The target is the ACT domain of the Escherichia coli transcriptional regulator TyrR: RLEVFCEDRLGLTRELLDLLVLRGIDLRGIEIDPIGRIYLNFAELEFESFSSLMAEIRRIAGVTDVRTVPW

The starting antibody Fv, numbered sequentially along each chain, was: VH: QVQLVQSGAEVKKPGASVKVSCKASGYTFTTYSIEWVRQAPRQGLEWMGEIHPYFDFKRLNQKFKDRVTMTRDTSTSTVYMELSSLRSEDTAVYYCARHRRGTDLAYWGQGTLVTVSS VL: DIVMTQTPLSLSVTPGQPASISCRSSQSLLSSSGTTYLYWYLHKPGQPPQLLIYELSNRFSGVPDRFSGSGSGTDFTLKISRVEAEDVGVYYCMQALQIPATFGGGTKVEIK

Co-folded model of the target and the binder:
Amino acid sequence: RLEVFCEDRLGLTRELLDLLVLRGIDLRGIEIDPIGRIYLNFAELEFESFSSLMAEIRRIAGVTDVRTVPW
Amino acid sequence: QVQLVQSGAEVKKPGASVKVSCKASGYTFTTYSIEWVRQAPRQGLEWMGEIHPYFDFKRLNQKFKDRVTMTRDTSTSTVYMELSSLRSEDTAVYYCARHRRGTDLAYWGQGTLVTVSS
Amino acid sequence: DIVMTQTPLSLSVTPGQPASISCRSSQSLLSSSGTTYLYWYLHKPGQPPQLLIYELSNRFSGVPDRFSGSGSGTDFTLKISRVEAEDVGVYYCMQALQIPATFGGGTKVEIK
Repeated sequence: RLEVFCEDRLGLTRELLDLLVLRGIDLRGIEIDPIGRIYLNFAELEFESFSSLMAEIRRIAGVTDVRTVPW
Repeated sequence: QVQLVQSGAEVKKPGASVKVSCKASGYTFTTYSIEWVRQAPRQGLEWMGEIHPYFDFKRLNQKFKDRVTMTRDTSTSTVYMELSSLRSEDTAVYYCARHRRGTDLAYWGQGTLVTVSS
Repeated sequence: DIVMTQTPLSLSVTPGQPASISCRSSQSLLSSSGTTYLYWYLHKPGQPPQLLIYELSNRFSGVPDRFSGSGSGTDFTLKISRVEAEDVGVYYCMQALQIPATFGGGTKVEIK
């Protein structure tokens, strides 16, 4: 599970999902909390693969941090 | 080139439902979200929500969240917007649209007139 | 929701003369990354809306350079330096900073 810390803007979710599609990544789910934090629940992605993906997510405008979370 | 082709005009009674289709071509359907915007004669343009066809992920304008359902069929490259419990103020032209990058609504369907009359 | 207020409601313009349309948002559209999420659309009868200006001041592909957008975090202007017959229609500003995206009430531009 990744936590994406970001401003709550309309296009940010789209840019994030575009990136995941480009990388061929499948998700079990996407959740957005009331303050706009985005949670990505991965289906079959190994933890070692996350560092490259997290770096790409951090480059999206409006993303302030990305953290790994168990589950 | 990107093309969005919508289903034809509909006339409905109050309390009914309408389902508008939007068939995409000219790009990889699952790569981009499709958004819905309506234009009412007296109320201008109104963003209704979006669906991402790869993840089946939706974000809805809270004004409509209890009445709108968005679905997709990847085998036909088509998204659907269904609006239930129709009222006269739901009379509008309904557009599907796709962004080019981020939040620009760059590509639009031709529009579907939905008329709700008693 | 962010309220977008457009003025005027309508303009009648002599061909070749300038036109100016104002849009005001109820809160700043400037993001923490420095992008202003303000958009201008032209809606001609019988056609879908067409994008003119994205992210405050950038002209969309194929849009003539007589169109320009400017503004600050809450006050925005679309200018048409020389109005032509093809520019007739209803102009809308839109914010896409927050869900739901919201539009101004529209400004009808006509030729005198």

Every structure and binding outcome described here was computed, and none was measured.

The first mutant combined heavy-chain Thr31Asn, Tyr32His, Phe55Tyr and His99Pro. Thr31 and Tyr32 had grazed target Asp18, His99 had rested on target Arg14, and Phe55 had covered a hydrophobic target patch of Leu17, Leu20, Val21, Leu27 and Ile30. The set was predicted to be neutral, so the starting design remained the parent sequence. Tyr55 kept the patch and hydrogen-bonded to the target backbone at Val21 and Ile25, a gain perhaps offset by Pro99 drawing away from Arg14.

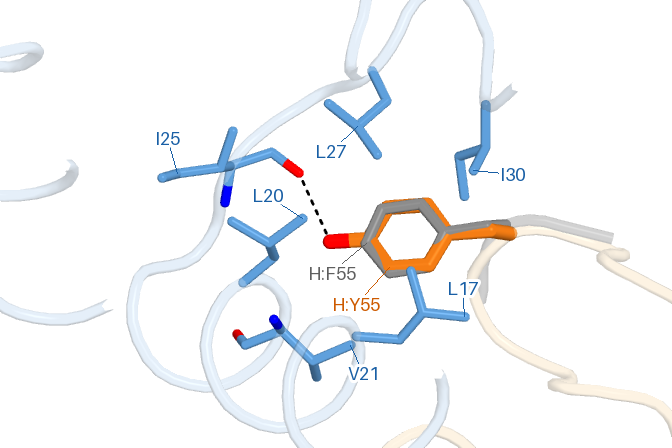
Heavy-chain Phe55Tyr is shown with the old side chain gray, the new one orange, and target residues including Leu17, Val21 and Ile25 blue. Each close-up shows one of several predicted models, with close polar atoms joined by dashes; a bond that most other predictions lack is treated as absent in the text.

Heavy-chain Phe55Tyr was next paired with heavy-chain Thr103Glu, which replaced a threonine lying against target Leu10. The mutant ranked lower and could not be placed reliably on the target. Since Tyr55 had just been tolerated, suspicion fell on the carboxylate introduced beside a leucine.

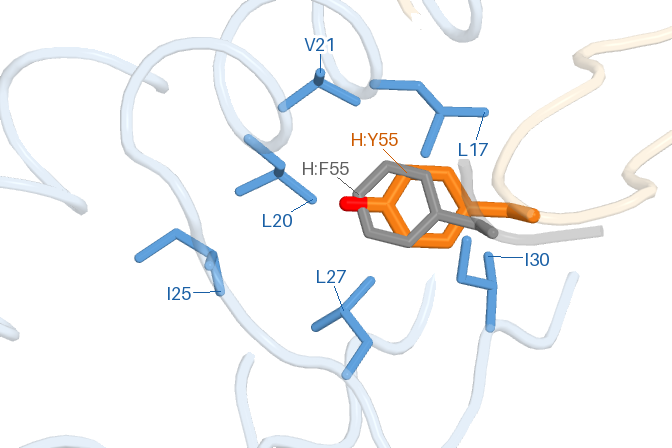
Heavy-chain Phe55Tyr is shown with target Leu17, Leu20, Val21 and Ile30.

Heavy-chain Tyr54Asn removed a ring from target Val21, while light-chain Ala96Leu enlarged a residue that skimmed target Leu10 and Gly11. The modelled interface deteriorated. Without a dependable pose, lost packing could not be distinguished from crowding.

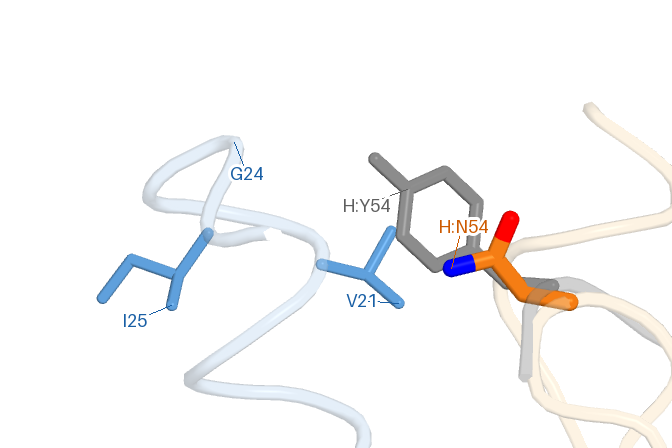
Heavy-chain Tyr54Asn is shown with target Val21, Gly24 and Ile25.

Light-chain Ala96Ile altered the same alanine, alongside heavy-chain His52Trp at a contact with target Leu17. The pair was predicted to be deleterious. Either side chain may have been too bulky, although the geometry was too uncertain to tell.

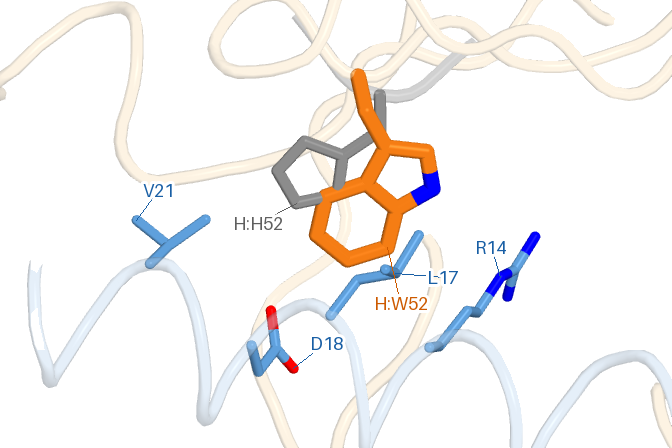
Heavy-chain His52Trp is shown with target Arg14, Leu17, Asp18 and Val21.

Heavy-chain Glu35Gln neutralized a salt-bridge partner of target Arg14, and light-chain Leu97His changed a residue whose backbone bonded to that of target Leu10. This mutant probably ranked lower. No trustworthy pose emerged, but the lost charge pairing was a plausible cost.

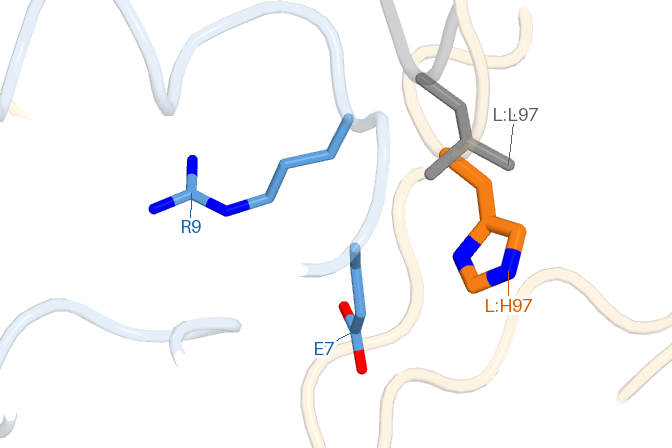
Light-chain Leu97His is shown with target Glu7 and Arg9.

Heavy-chain His52Asn and light-chain Ala96Gly shrank the residues facing target Leu17 and Leu10, respectively. The modelled interaction probably got weaker, again without a settled pose. Neither enlarging nor shrinking this pair had helped, suggesting that at least one original residue already fitted well.

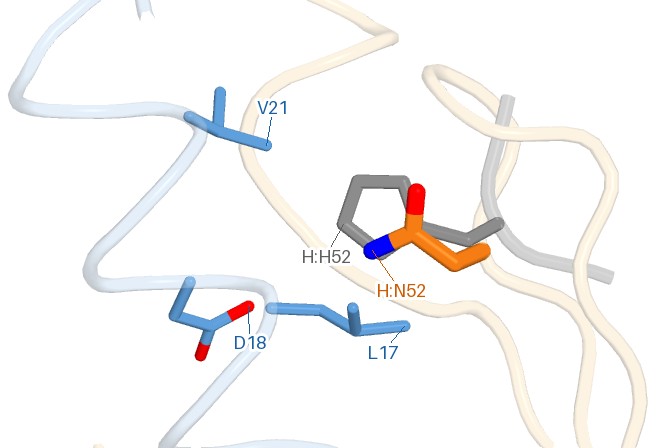
Heavy-chain His52Asn is shown with target Leu17, Asp18 and Val21.

Heavy-chain Phe55Tyr and His99Tyr exchanged the rings on the target's hydrophobic patch and on its Arg14. The ranking was essentially unchanged, and the parent sequence was retained. Both tyrosines preserved that packing and added hydrogen bonds, Tyr55 to the target backbone at Val21 and Ile25, and Tyr99 to target Asp18. Such bonds may do little more than repay the cost of removing a hydroxyl from water.

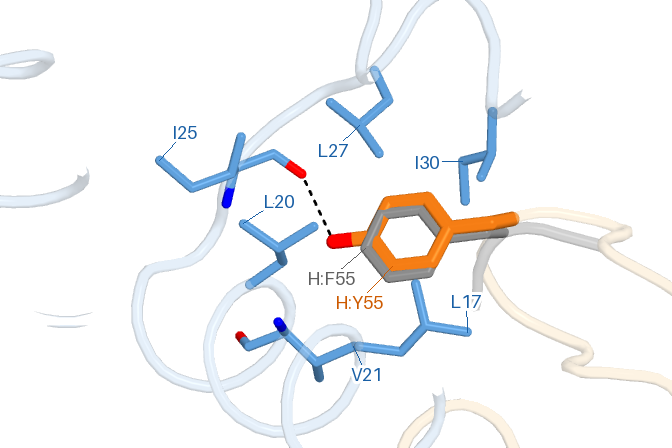
Heavy-chain Phe55Tyr is shown with target Val21, Ile25, Leu27 and Ile30.

Heavy-chain His52Asn, Tyr54Leu, Phe55Pro and His99Pro replaced rings that had lain along target Arg14, Leu17, Val21 and their neighbours. The mutant ranked far lower, with no credible binding geometry. It likely sacrificed aromatic packing, and the prolines may also have distorted their loops.

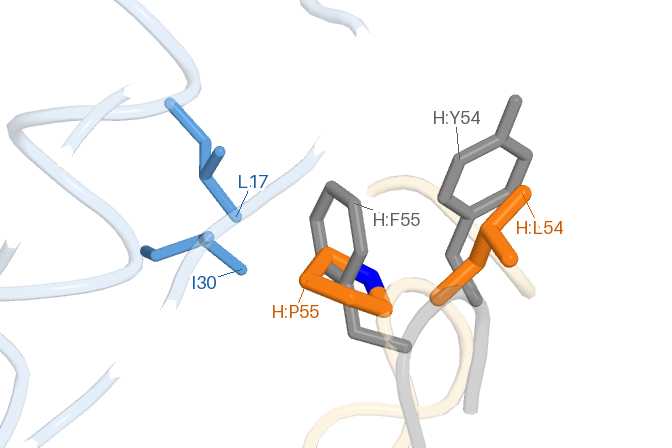
Heavy-chain Phe55Pro and Tyr54Leu are shown with target Leu17 and Ile30, with the old binder superimposed on the new pose.

Heavy-chain Thr31Ser trimmed a residue marginally touching target Asp18 and Val21, and heavy-chain Tyr54Arg replaced the ring on Val21. The modelled interface improved, and this became the parent sequence. Ser31 stayed peripheral, whereas Arg54 formed a salt bridge with target Asp26 and a hydrogen bond to the backbone of target Ile25. A long cation reaching an acidic loop was the likelier explanation, though neither mutation was tested alone.

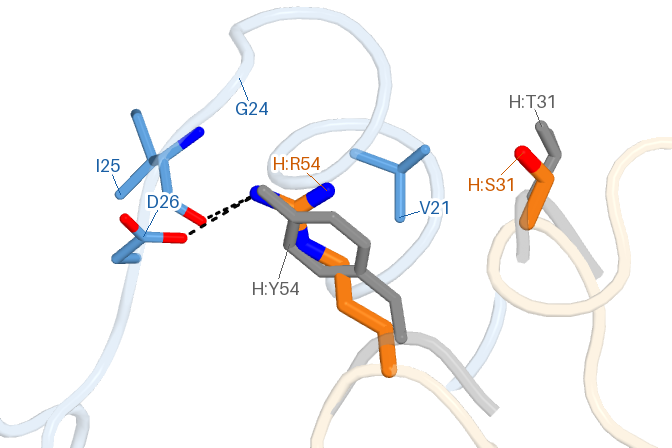
Heavy-chain Tyr54Arg and Thr31Ser are shown with target Val21, Ile25 and Asp26.

Heavy-chain Arg54Gln and His99Phe were combined with light-chain Ala96Gly and Ile99Ser. The heavy-chain residues had engaged target Asp26 and Arg14, while the light-chain pair bordered target Leu10. The modelled interaction got weaker. Phe99 still lay against Arg14, but Gln54 lost the salt bridge and Ser99 scarcely reached Leu10, so both charge pairing and hydrophobic burial may have suffered.

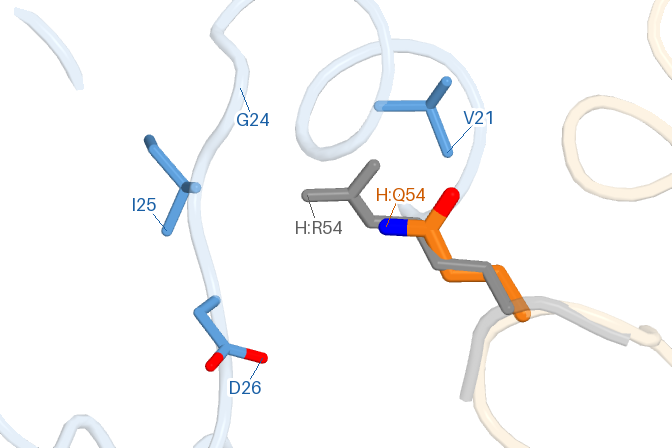
Heavy-chain Arg54Gln is shown with target Val21, Ile25 and Asp26.

Heavy-chain Phe55Trp enlarged the ring on the hydrophobic patch, and light-chain Leu97Glu altered the backbone partner of target Leu10. Together they were predicted to be strongly deleterious. No reliable pose was available, but an oversized indole or repulsion from target Glu7 and Asp8 could have been responsible.

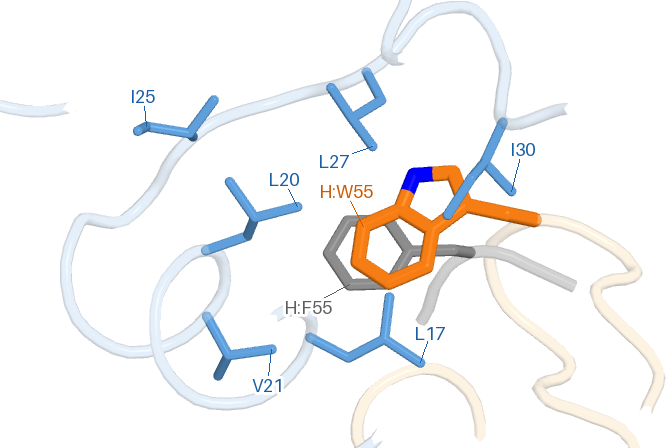
Heavy-chain Phe55Trp is shown with target Leu17, Val21, Leu27 and Ile30.

Heavy-chain Phe55Tyr and His99Tyr returned with light-chain Leu97Lys and Gln98His. Leu97 had bonded to the target backbone at Leu10, and Gln98 had only brushed target Asp8 and Leu10. The mutant ranked higher and became the parent sequence. Tyr55 bonded to the backbone of target Ile25, and Tyr99 to target Asp18. Lys97 gave up its backbone bond, but His98 and the backbone of light-chain Ile99 both hydrogen-bonded to Asp8. Because the tyrosines alone had been neutral in the earlier parent sequence, this new hold on Asp8 probably contributed.

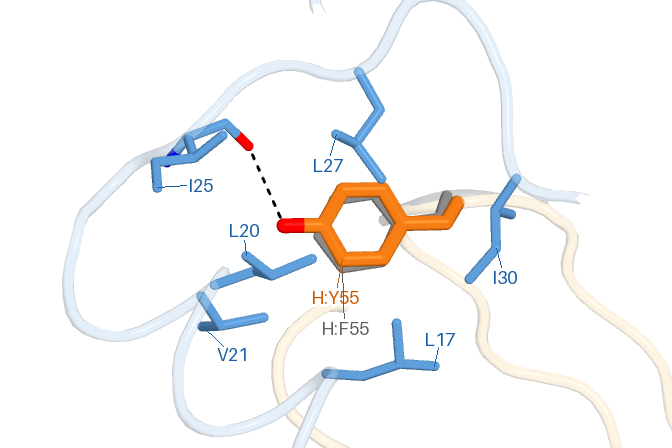
Heavy-chain Phe55Tyr is shown with target Leu17, Leu20, Val21 and Ile25.

Heavy-chain Phe57Val removed a ring spanning target Thr13, Ile30 and Ile32, and light-chain Tyr37Gln replaced a packing and hydrogen-bond partner of target Arg9. The modelled interface deteriorated. Val57 met target Leu17 and Ile30 but no longer Thr13 or Ile32, and Gln37 touched Arg9 without bonding to it. The smaller side chains apparently covered these surfaces less well.

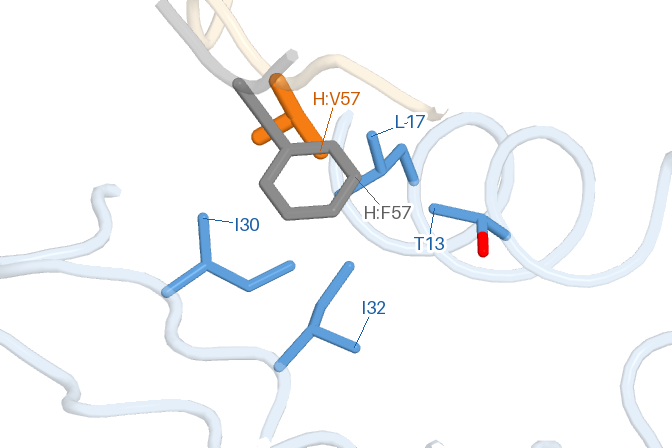
Heavy-chain Phe57Val is shown with target Thr13, Leu17, Ile30 and Ile32.

Heavy-chain Glu50Gln and Arg54Ser, at the salt bridges to target Arg14 and Asp26, accompanied light-chain Ala96Gln and His98Arg, at contacts with target Leu10 and Asp8. The combination ranked lower. Both bridges vanished and Arg98 hardly met Asp8, losses that seemingly outweighed a new hydrogen bond from Gln96 to Arg14.

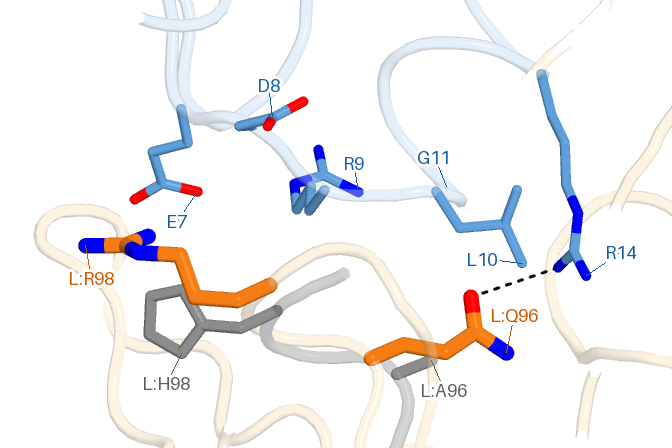
Light-chain Ala96Gln and His98Arg are shown with target Asp8, Leu10 and Arg14.

Heavy-chain Tyr32Arg and light-chain Ser31Gly changed residues with no persistent target contact. They were predicted to be beneficial, and both entered the parent sequence. Arg32 settled against target Asp18, where opposite charges may have helped even without a salt bridge. Gly31 remained out of contact, although an effect on its loop could not be excluded.

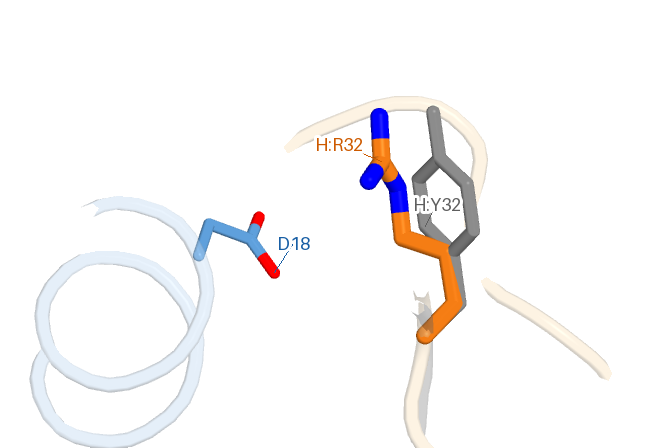
Heavy-chain Tyr32Arg is shown with target Asp18.

Heavy-chain Ser33Thr and light-chain Leu30Val likewise altered residues lacking a steady partner. The modelled interaction got weaker. Thr33 grazed target Arg14 and Leu17, Val30 stayed clear, and heavy-chain Thr103 left target Leu10. These small shifts offered no clear explanation.

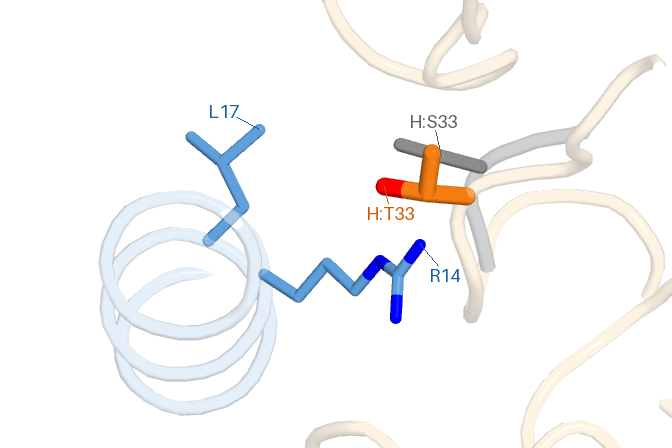
Heavy-chain Ser33Thr is shown with target Arg14 and Leu17.

Heavy-chain Thr30Ile, Glu35Asp, Tyr55Ile and Arg59Gln affected, respectively, a faint contact with target Val21, a salt bridge to target Arg14, the hydrophobic patch and a hydrogen bond to target Thr13. The modelled interface deteriorated sharply. Asp35 kept its bridge, but Ile55 retained only target Ile30, Gln59 lost the Thr13 bond, and heavy-chain Arg54 no longer paired with target Asp26. Uncovering the patch was probably a major cost.

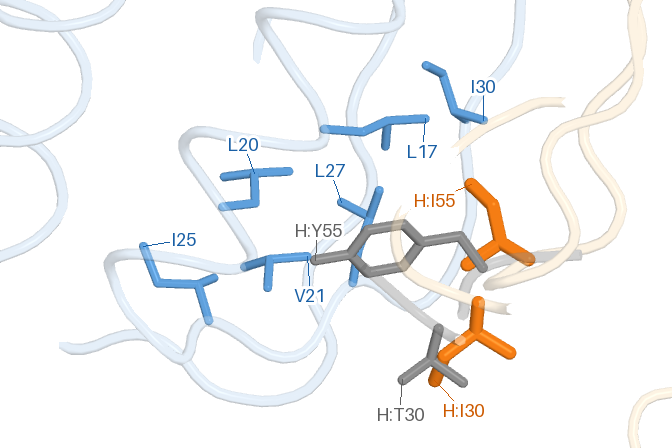
Heavy-chain Tyr55Ile and Thr30Ile are shown with target Leu17, Val21 and Ile30.

Light-chain Tyr37Gln and Ile99Phe changed residues lying against target Arg9, with Ile99 also covering target Asp8 and Leu10. The mutant ranked lower. Gln37 lost steady contact, and Phe99 sat loosely, without the backbone bond to Asp8. A rigid ring may have fitted this target loop less well than isoleucine.

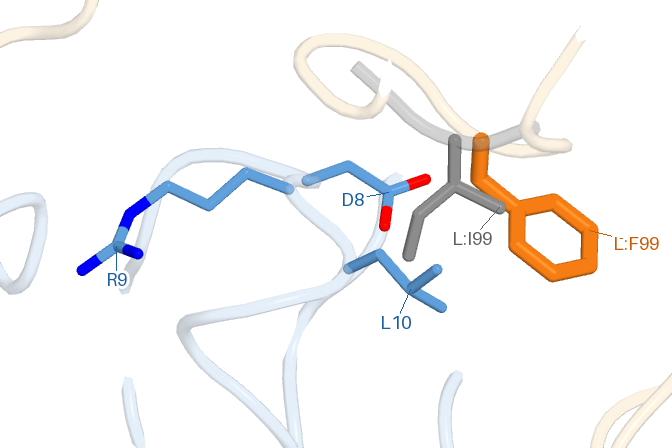
Light-chain Ile99Phe is shown with target Asp8, Arg9 and Leu10.

Heavy-chain Arg59Val and Leu105Asp were combined with light-chain Ser33Tyr and Ile99Lys. Arg59 had bonded to target Thr13 and Ile99 to the backbone of target Asp8, while Leu105 and Ser33 had skimmed target Arg14 and Ala61. The set was predicted to be deleterious. Lys99 gained a salt bridge to Asp8, and Tyr33 bonded to the target backbone at Val63 and Thr64. However, the Thr13 bond disappeared, and heavy-chain Arg32 and Tyr99 lost interactions with target Asp18, suggesting that gains at the rim could not repay losses on the helix.

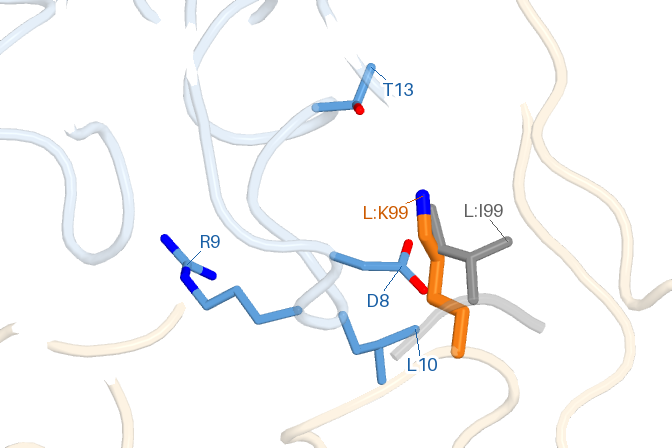
Light-chain Ile99Lys is shown with target Asp8, Arg9, Leu10 and Thr13.

The best design overall was the last parent sequence: VH: QVQLVQSGAEVKKPGASVKVSCKASGYTFTSRSIEWVRQAPRQGLEWMGEIHPRYDFKRLNQKFKDRVTMTRDTSTSTVYMELSSLRSEDTAVYYCARYRRGTDLAYWGQGTLVTVSS VL: DIVMTQTPLSLSVTPGQPASISCRSSQSLLGSSGTTYLYWYLHKPGQPPQLLIYELSNRFSGVPDRFSGSGSGTDFTLKISRVEAEDVGVYYCMQAKHIPATFGGGTKVEIK

It carried heavy-chain Thr31Ser, Tyr32Arg, Tyr54Arg, Phe55Tyr and His99Tyr, with light-chain Ser31Gly, Leu97Lys and Gln98His. It ranked far higher than the start, and its interface was predicted with moderate confidence.

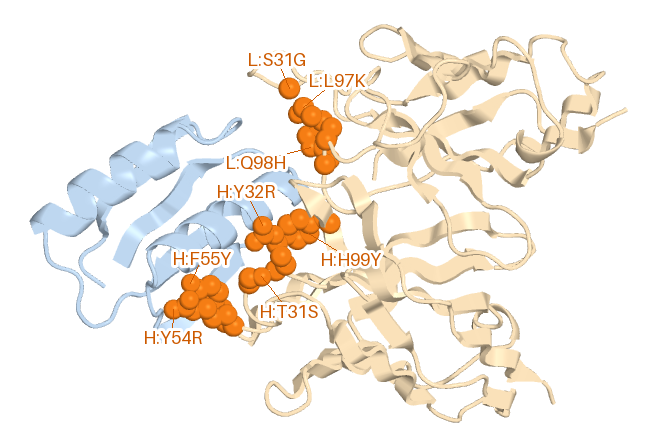
The final complex is shown with the target pale blue, the binder pale orange and the side chains that differ from the start as orange spheres.

The predictions favored a binder that combined aromatic packing with complementary charge. The target's hydrophobic patch was best covered by tyrosine or phenylalanine at heavy-chain position 55, flanked by heavy-chain His52 and Phe57. Target Arg14 was matched by the acidic heavy-chain Glu35 and Glu50, target Asp26 by heavy-chain Arg54, and target Asp18 by heavy-chain Tyr99 and Arg32, while heavy-chain Arg59 supplied a hydrogen bond to target Thr13. The target stretch from Asp8 to Leu10 suited a hydrogen-bonding His98, an aliphatic Ile99 and an aromatic Tyr37 on the light chain, with heavy-chain Trp47 and Thr103 against Leu10.

Although mutations were always tested in groups, the predictions disfavored designs that neutralized the salt bridges, removed the rings at heavy-chain 55 or 57, put tryptophan at heavy-chain 52 or 55, replaced light-chain Ala96, or added acid near target Asp8 and Leu10.